Nanobody mutants against a bacterial DUF4160 protein

The target is a bacterial DUF4160 domain-containing protein, and the chain shown may be just one domain of it. Its binding site consists of a helical surface and neighbouring loops.

Target sequence: MPQVFKIGSYWVYFWANENEPLEPIHVHVAQGAPSANATKIWITRAGKCYLSNNNSQIPPRVLRNIMAIIEARSAEVVAKWTSFFGEAHYFC

Starting nanobody: EVQVVESGGGLVQPGGSLRLSCAASGFTLTDPYTSMAWYRQAPGNQHERVAIISWDGDTSYPDSVKGRFTISRDNAKNTGYLQMNSLKSEDTAVYYCARNYYDLETETYYKYWGQGTQVTVSS

This is the structural model for those sequences.
């Protein structure tokens, strides 16, 4: 499970088997162990966050702060994703 | 010049083991946004990625080899490895090492392939 970076107690990561077909670039956010129900965030072509779901119920104020940090560091997400999968395409 | 060179292929019986090596030059396996991957190609098939290790140590395997194949590296030797256990006839293929690299400044992706090493699993 590739970890991109950590924000406080939250990990920002993606699943290593995101292929066939490869989904648009996204990250999961979780506190503690990775989960199938972790919060999922699409990374847009403009480097912005588009929330897919907040299934892990991160408090709204915390989630907004997390998304702002991910946006500021979206180049790191793209770099790790692309170095890992060899390609990236965007939800929007 | 960036290069990766494979070795260690050969003929092995079903259930056997092999370890492939990938010697890297012109870059360091821990350079940021570098990944080293192993691919295989059997005649008539497309390349299938069977293992990858990122610069910071994250690994991935497809279900077809998970639990049987292990990617690793020795940073002091700048060399990666693919340990292949419990080999099956389906694993027969040419195995390639590759460097995947994303240049953050130019936003450009590069892939550098080795020459390939044949692995044959046969009774």
């Amino acid at each position: 499970m590739p970890q991109v970076f950590k924000i406080g107690s939250y990990w920002v990561y993606f699943w290593a088997n995101e292929n066939e077909p490869l989904e648009p670039i996204h990250v999961h956010v979780a506190q503690g162990a990775p989960s199938a129900n972790a919060t999922k965030i699409w990374i847009t072509r403009a480097g912005k966050c588009y929330l897919s779901n907040n299934n892990s119920q991160i408090p709204p104020r915390v989630l907004r702060n997390i998304m702002a940090i991910i946006e500021a560091r979206s180049a790191e997400v793209v770099a790790k994703w692309t170095s890992f999968f060899g390609e990236a395409h965007y939800f929007c | 010049e960036v290069q990766v060179v494979e070795s260690g292929g050969g003929l092995v019986q079903p259930g056997g083991s092999l370890r492939l090596s990938c010697a890297a030059s012109g870059f360091t396996l821990t350079d940021p946004y570098t990944s080293m991957a192993w691919y295989r190609q059997a005649p008539g098939n497309q390349h299938e990625r069977v293992a990858i290790i990122s610069w910071d140590g994250d690994t991935s395997y497809p279900d077809s080899v998970k639990g049987r194949f292990t990617i690793s590296r020795d940073n002091a030797k700048n060399t990666g490895y693919l340990q292949m256990n419990s080999l099956k006839s389906e694993d027969t293929a040419v195995y390639y090492c590759a460097r995947n690299y994303y240049d953050l400044e130019t936003e450009t992706y590069y892939k550098y392939w080795g020459q390939g090493t044949q692995v044959t699993v046969s009774s």

Numbering runs sequentially along each chain rather than following an antibody scheme. The structures, and whether binding rises or falls, are computed predictions that no measurement has confirmed.

In the starting design, nanobody Ile52, Ser54 and Ser60 gather around target Phe84, while Asp56 and Asp58 of CDR2 form salt bridges with target Lys80. Tyr33 of CDR1 and Tyr102, Leu104 and Tyr109 of CDR3 lie against the helical surface. Each mutant is made from, and compared with, the working design, meaning the best nanobody so far.

1. What does Asn100Tyr do in CDR3? Computed binding goes down sharply. The original asparagine only grazes target Ser83, and with tyrosine in its place the nanobody cannot be positioned reliably on the target. The ring may be too large for this spot, although there are no dependable contacts to confirm that.

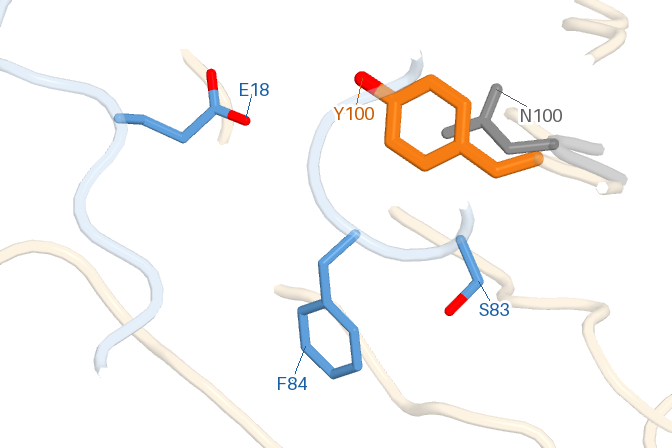
Asn100Tyr near target Glu18, Ser83 and Phe84, with the old side chain gray, the new one orange and target residues blue. Throughout, dashed lines are the polar contacts of just the one model drawn; the discussion ignores those that don't recur across predictions.

2. How does Tyr33Phe fare in CDR1? It lowers computed binding. Both rings rest against target Ala79, so the contacts do not explain the loss. The only chemical difference is the tyrosine hydroxyl, which suggests that this polar tip is useful.

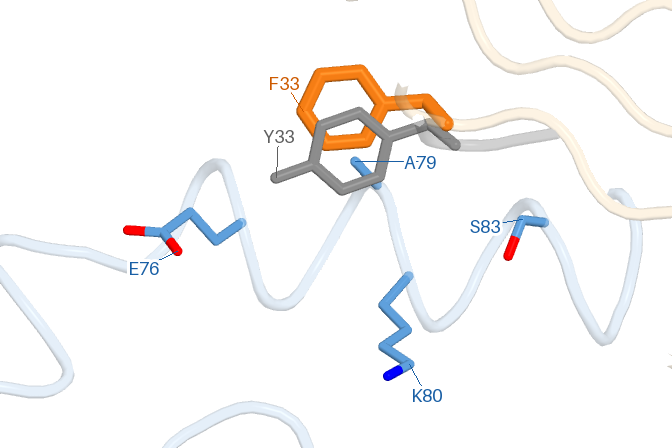
Tyr33Phe beside target Glu76, Ala79, Lys80 and Ser83.

3. What follows from Asp58Arg in CDR2? Computed binding goes far down. The aspartate touches target Pro2, hydrogen-bonds to the backbone of target Gln3 and pairs with target Lys80. The mutant has no trustworthy bound arrangement, plausibly because a long, positive side chain now faces the lysine in place of a short, negative one.

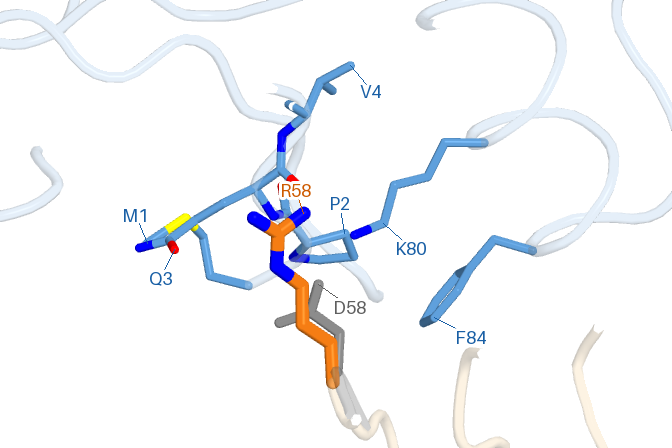
Asp58Arg overlaid on the working design's pose, near target Pro2, Gln3, Lys80 and Phe84.

4. Which way does Ser35Ala + Ser60Arg + Tyr109Leu move the prediction? Computed binding goes up, and this becomes the working design. Nanobody Arg60 keeps the serine's hydrogen bond to the backbone of target Ala16, adds one to that of Glu18, and reaches target Phe85 as well as Phe84. Nanobody Ala35 gives up a hydrogen bond to the backbone of target Ser83, while Leu109 covers target Thr82 and Gly86 as the tyrosine does. Elsewhere, nanobody Arg49 and Asn100 gain bonds to the backbone of target Phe85 and Ser83, respectively. No single mutation can be given the credit.

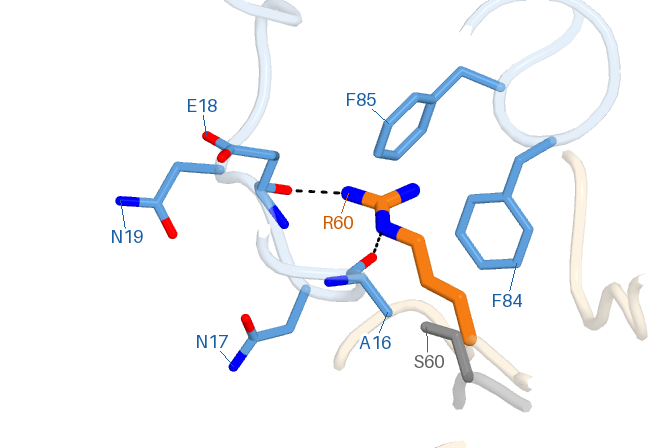
Ser60Arg with target Ala16, Asn17, Glu18, Asn19, Phe84 and Phe85.

5. What is the effect of Ser54Asp + Asn100Gly + Tyr102Phe? Computed binding drops steeply. In the working design, nanobody Ser54 touches target Phe84, Asn100 bonds to the backbone of target Ser83, and Tyr102 spans target Val78, Ala79 and Thr82. Glycine has no side chain to offer, and aspartate brings charge near an aromatic ring. Either could hurt, as could the lost tyrosine hydroxyl, but the mutant's placement is too uncertain to tell.

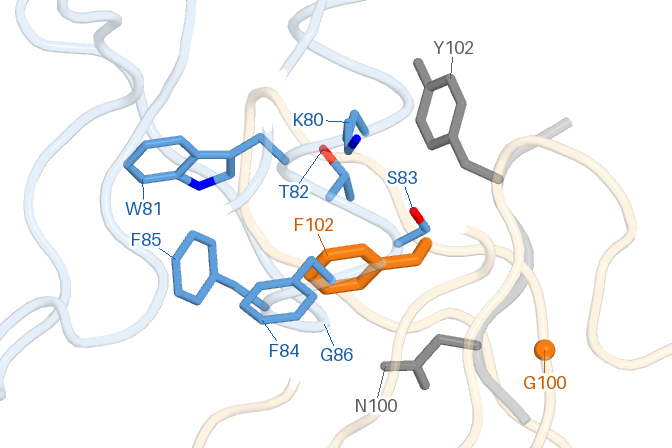
Tyr102Phe and Asn100Gly overlaid on the working design's pose, along target Lys80 through Gly86.

6. What happens with Asn100Ser alone? Computed binding goes down. Asparagine sits against target Ser83 and hydrogen-bonds to its backbone, whereas serine hardly reaches that residue. Being polar seems insufficient here, since the side chain probably also needs a suitable length.

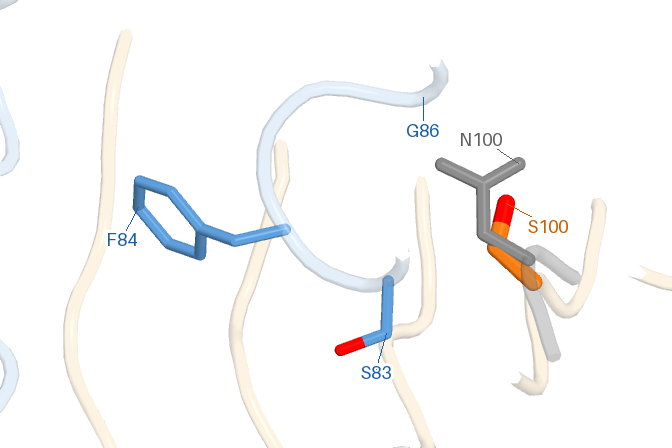
Asn100Ser near target Ser83, Phe84 and Gly86.

7. How does Asn100Gln + Leu109Thr compare? It sends computed binding far down. The working design holds target Ser83 through Asn100, and target Thr82 and Gly86 through Leu109, but the mutant yields no dependable complex. Glutamine's extra carbon may misplace the amide, and threonine offers less nonpolar surface than leucine. The two effects cannot be separated.

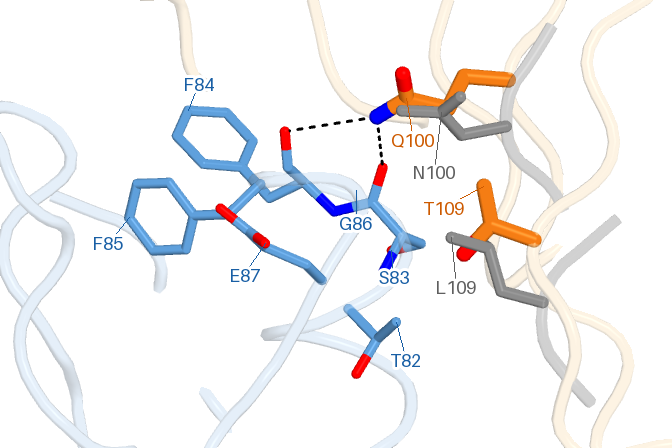
Asn100Gln and Leu109Thr along target Thr82 through Glu87.

8. What does Tyr102Met do in CDR3? Computed binding falls a long way. Tyrosine lies across target Val78, Ala79 and Thr82. Methionine keeps the last two but trades target Val78 for Ser83. A flexible chain apparently makes a poor substitute for the broad, hydroxyl-bearing ring on this helical surface.

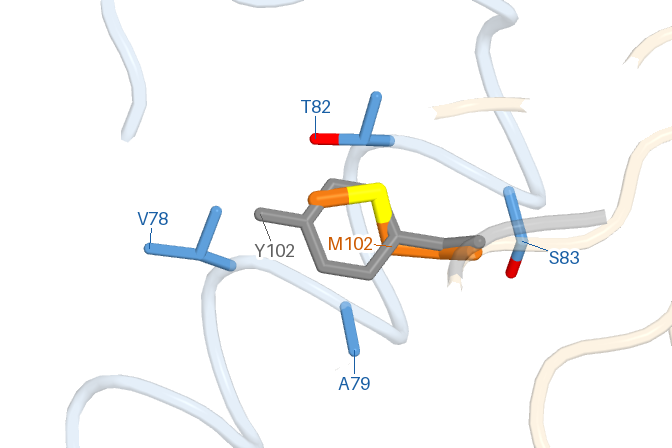
Tyr102Met against target Val78, Ala79, Thr82 and Ser83.

9. What comes of Thr59Ile + Glu107Arg? Computed binding goes up, and both mutations join the working design. Nanobody residue 59 only brushes target Ala16 and Phe84 in either form, and residue 107 has no lasting target contact before or after. The contacts leave the gain unexplained, though a change in overall charge or loop shape is possible.

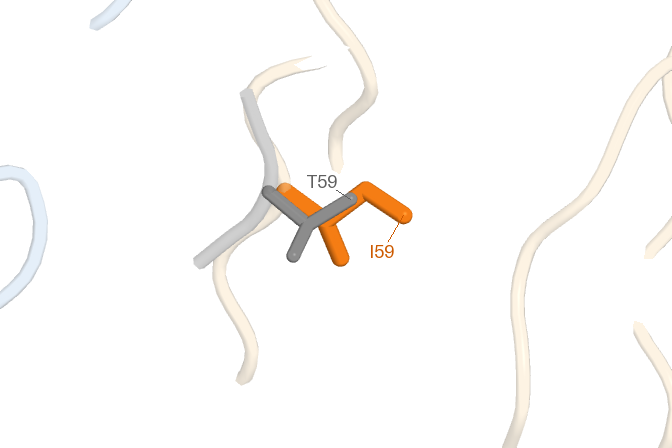
Thr59Ile, with no target residue close enough to be drawn.

10. Where does Leu109Ser take the prediction? Computed binding goes down. Leucine covers target Thr82 and Gly86, while serine merely skims Thr82. Other contacts disappear too: nanobody Asp58 with target Phe84, nanobody Lys111 with target Gly86, and the bond from nanobody Arg60 to the backbone of target Glu18. Bulk at position 109 may therefore help seat the wider interface.

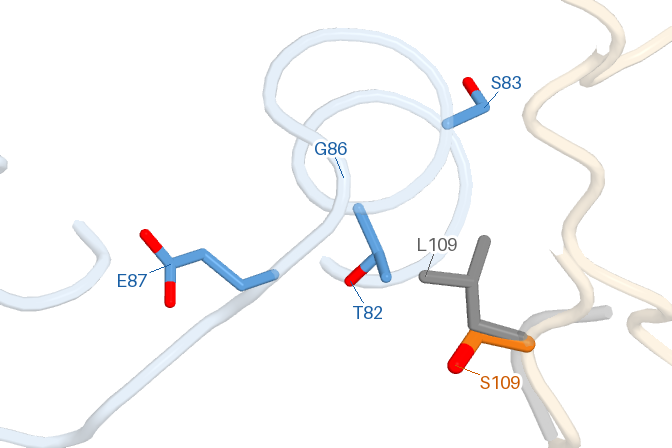
Leu109Ser near target Thr82, Ser83, Gly86 and Glu87.

11. How does Ser54Asp + Leu104Trp turn out? Computed binding goes down by a wide margin. Nanobody Asp54 retains the contact with target Phe84 and adds a salt bridge to target Lys80. However, Trp104 loses the leucine's hold on target Ala75 and Ala79, and nanobody Asn100 no longer bonds to target Ser83. Lost packing may outweigh the new charge pair, or a third acid beside nanobody Asp56 and Asp58 may itself be costly.

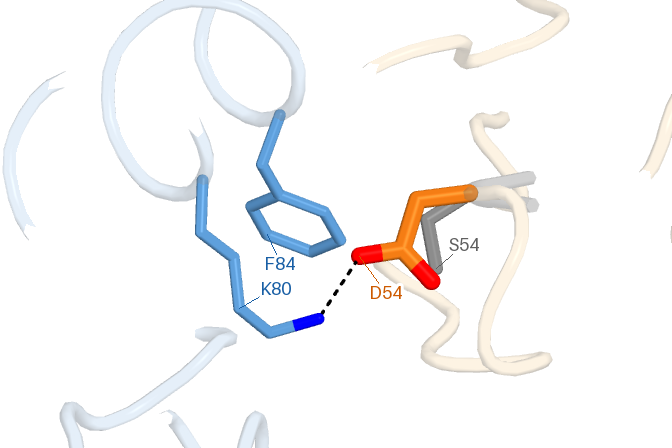
Ser54Asp beside target Lys80 and Phe84.

12. What is the result of Trp55Asp + Tyr102Trp? The pair brings computed binding down. Nanobody residue 55 switches from leaning on target Lys80 to forming a salt bridge with it, while nanobody Asp58 loses both its own bridge and its contact with target Phe84. The acids may be competing for one lysine. Nanobody Trp102 meets the same target residues as tyrosine, although it need not fit equally well.

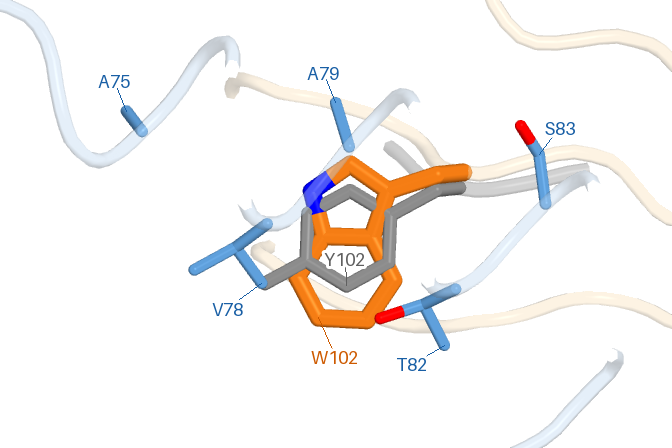
Tyr102Trp with target Ala75, Val78, Ala79, Thr82 and Ser83.

13. What about Asp58Met + Leu109Tyr + Lys111His? Computed binding goes down heavily. In the working design, Asp58 pairs with target Lys80, Leu109 covers target Thr82 and Gly86, and Lys111 bonds to the backbone of that glycine. The mutant cannot be placed with confidence. Methionine cannot form the salt bridge, which makes it a reasonable suspect, but the other mutations may contribute.

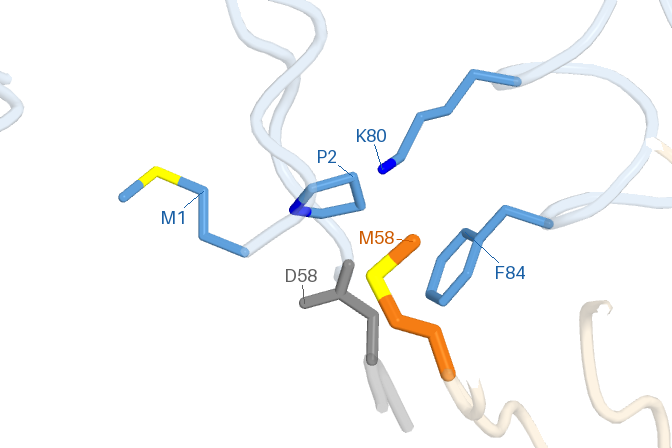
Asp58Met near target Met1, Pro2, Lys80 and Phe84.

14. How does Ile59Tyr fare in CDR2? Computed binding stays about level, and the working design keeps isoleucine. Both side chains make only glancing contact with target Ala16 and Phe84, which probably explains why a much larger residue is tolerated.

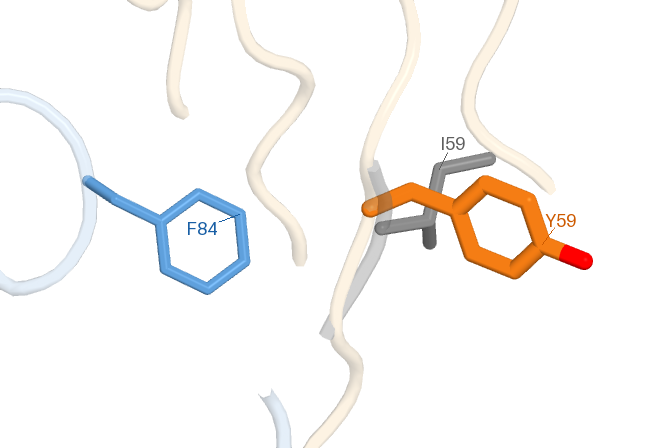
Ile59Tyr with target Phe84.

15. What happens with Arg60Leu? Computed binding goes up, so leucine is carried forward. Arginine bonds to the backbone of target Ala16 and Glu18 and rests on target Phe84 and Phe85. Leucine gives up those bonds and nestles against target Ala16, Asn17 and Phe84. Nanobody Arg49 also loses its bond to the backbone of target Phe84 and its packing against Phe85. A compact nonpolar side chain seems to suit this patch enough to offset these losses, perhaps because no charge has to be drawn out of water.

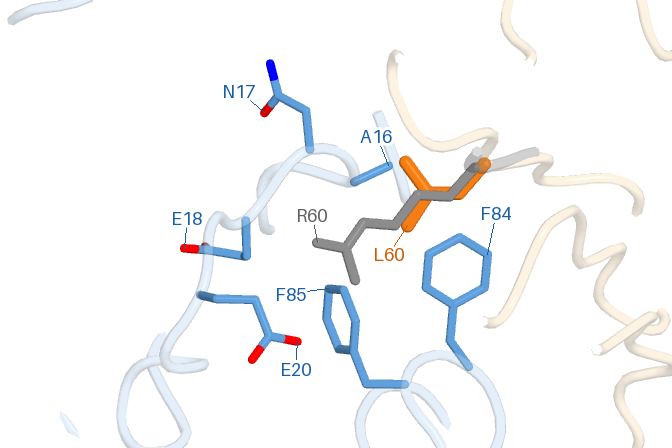
Arg60Leu among target Ala16, Asn17, Glu18, Glu20, Phe84 and Phe85.

16. Which way does Asp58Glu + Tyr102Leu go? Computed binding is far lower. Nanobody Asp58 fits against target Pro2 and Phe84 while pairing with Lys80, and nanobody Tyr102 spans target Val78, Ala79 and Thr82. No reliable complex emerges for the mutant. Glutamate preserves the charge but may be too long, and removing the ring echoes Tyr102Met, so either could be responsible.

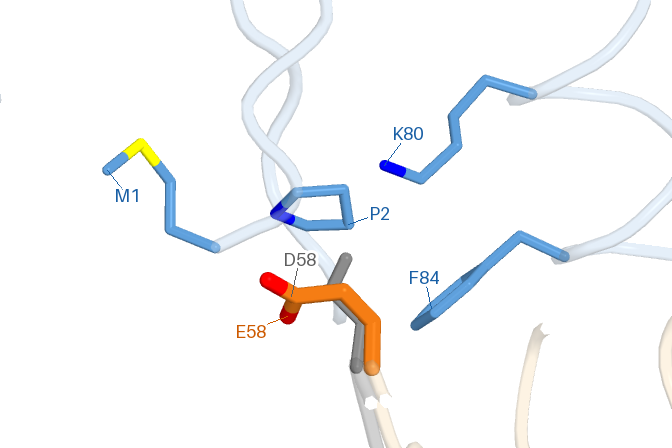
Asp58Glu near target Met1, Pro2, Lys80 and Phe84.

17. What does Leu29Phe + Leu60Glu + Lys111Arg do? It drives computed binding far down. Nanobody residue 29 makes no consistent target contact in either form. Glu60 still touches target Ala16 and Phe84 but loses Asn17, and nanobody Arg111 lacks the lysine's bond to the backbone of target Gly86. Contacts made by nanobody Tyr33, Arg49 and Asp58 also shift. An acid on a largely nonpolar patch and a looser hold on the target's glycine are both plausible causes.

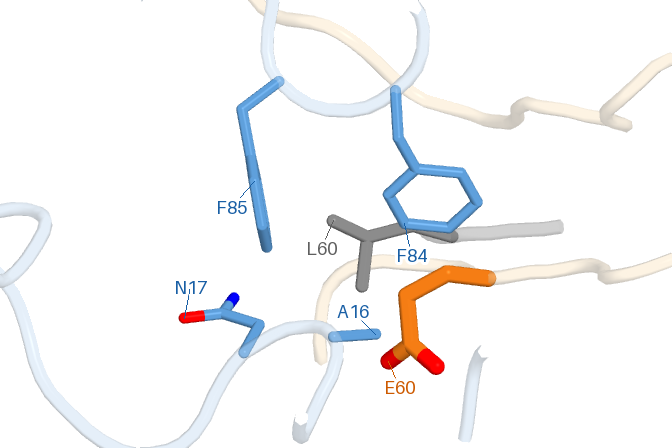
Leu60Glu beside target Ala16, Asn17, Phe84 and Phe85.

18. How does Trp55Tyr + Leu60Met + Leu109Tyr compare? Computed binding goes down. Nanobody Tyr55 scarcely meets target Lys80, on which tryptophan rests, and Met60 loses the leucine's contact with target Asn17. Nanobody Tyr109 still covers target Thr82 and Gly86, but nanobody Lys111 lets go of that glycine. These losses may add up, though none is tested alone.

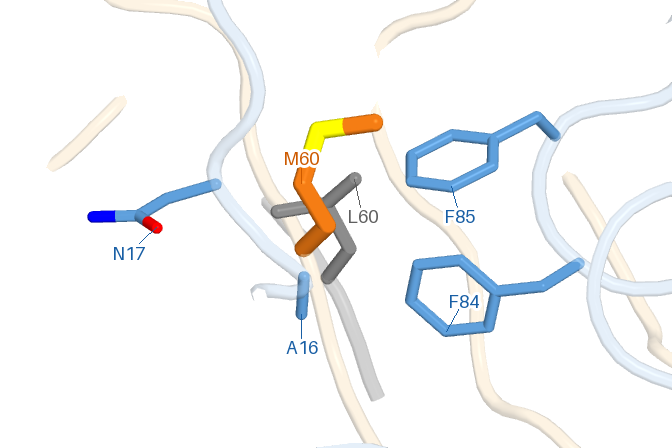
Leu60Met beside target Ala16, Asn17, Phe84 and Phe85.

The best design overall is mutant 15, which differs from the start by Ser35Ala + Thr59Ile + Ser60Leu + Glu107Arg + Tyr109Leu. Its computed binding is far above that of the starting nanobody, and its interface is predicted with confidence.

Final nanobody: EVQVVESGGGLVQPGGSLRLSCAASGFTLTDPYTAMAWYRQAPGNQHERVAIISWDGDILYPDSVKGRFTISRDNAKNTGYLQMNSLKSEDTAVYYCARNYYDLETRTLYKYWGQGTQVTVSS

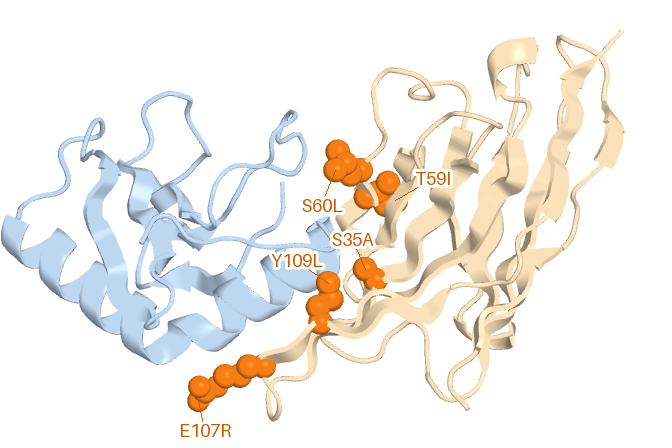
The whole final complex, with the target pale blue, the nanobody pale orange and the side chains that differ from the start as orange spheres.

Against this target, the predictions favor nonpolar packing supported by a few well-placed polar groups. Along the helical surface, they prefer tyrosine at nanobody positions 33 and 102, with the best design also using Leu104 on target Ala75 and Ala79 and Leu109 on target Thr82 and Gly86. Nanobody Ile52, Ser54, Asp58 and Leu60 surround target Phe84, and leucine in place of arginine at position 60 is the one gain traceable to a single mutation.

The favored polar arrangement pairs nanobody Asp56 and Asp58 with target Lys80, with Trp55 of CDR2 alongside. Nanobody Arg49, Asn100 and Lys111 bond to the target backbone at Phe85, Ser83 and Gly86, respectively. Nanobody position 59 is more forgiving, accepting isoleucine or tyrosine.

On the nanobody, the predictions argue against reversing the charge at 58, dropping the hydroxyl at 33, removing the ring at 102, shrinking 109 to a small polar residue, or replacing Asn100 with something shorter or much bulkier. Extra acids at 54, 55 or 60 also look unfavorable, although each appears only alongside other mutations. Even a mutant that gains a salt bridge can lose computed binding, so each new contact is best weighed against those that disappear around it.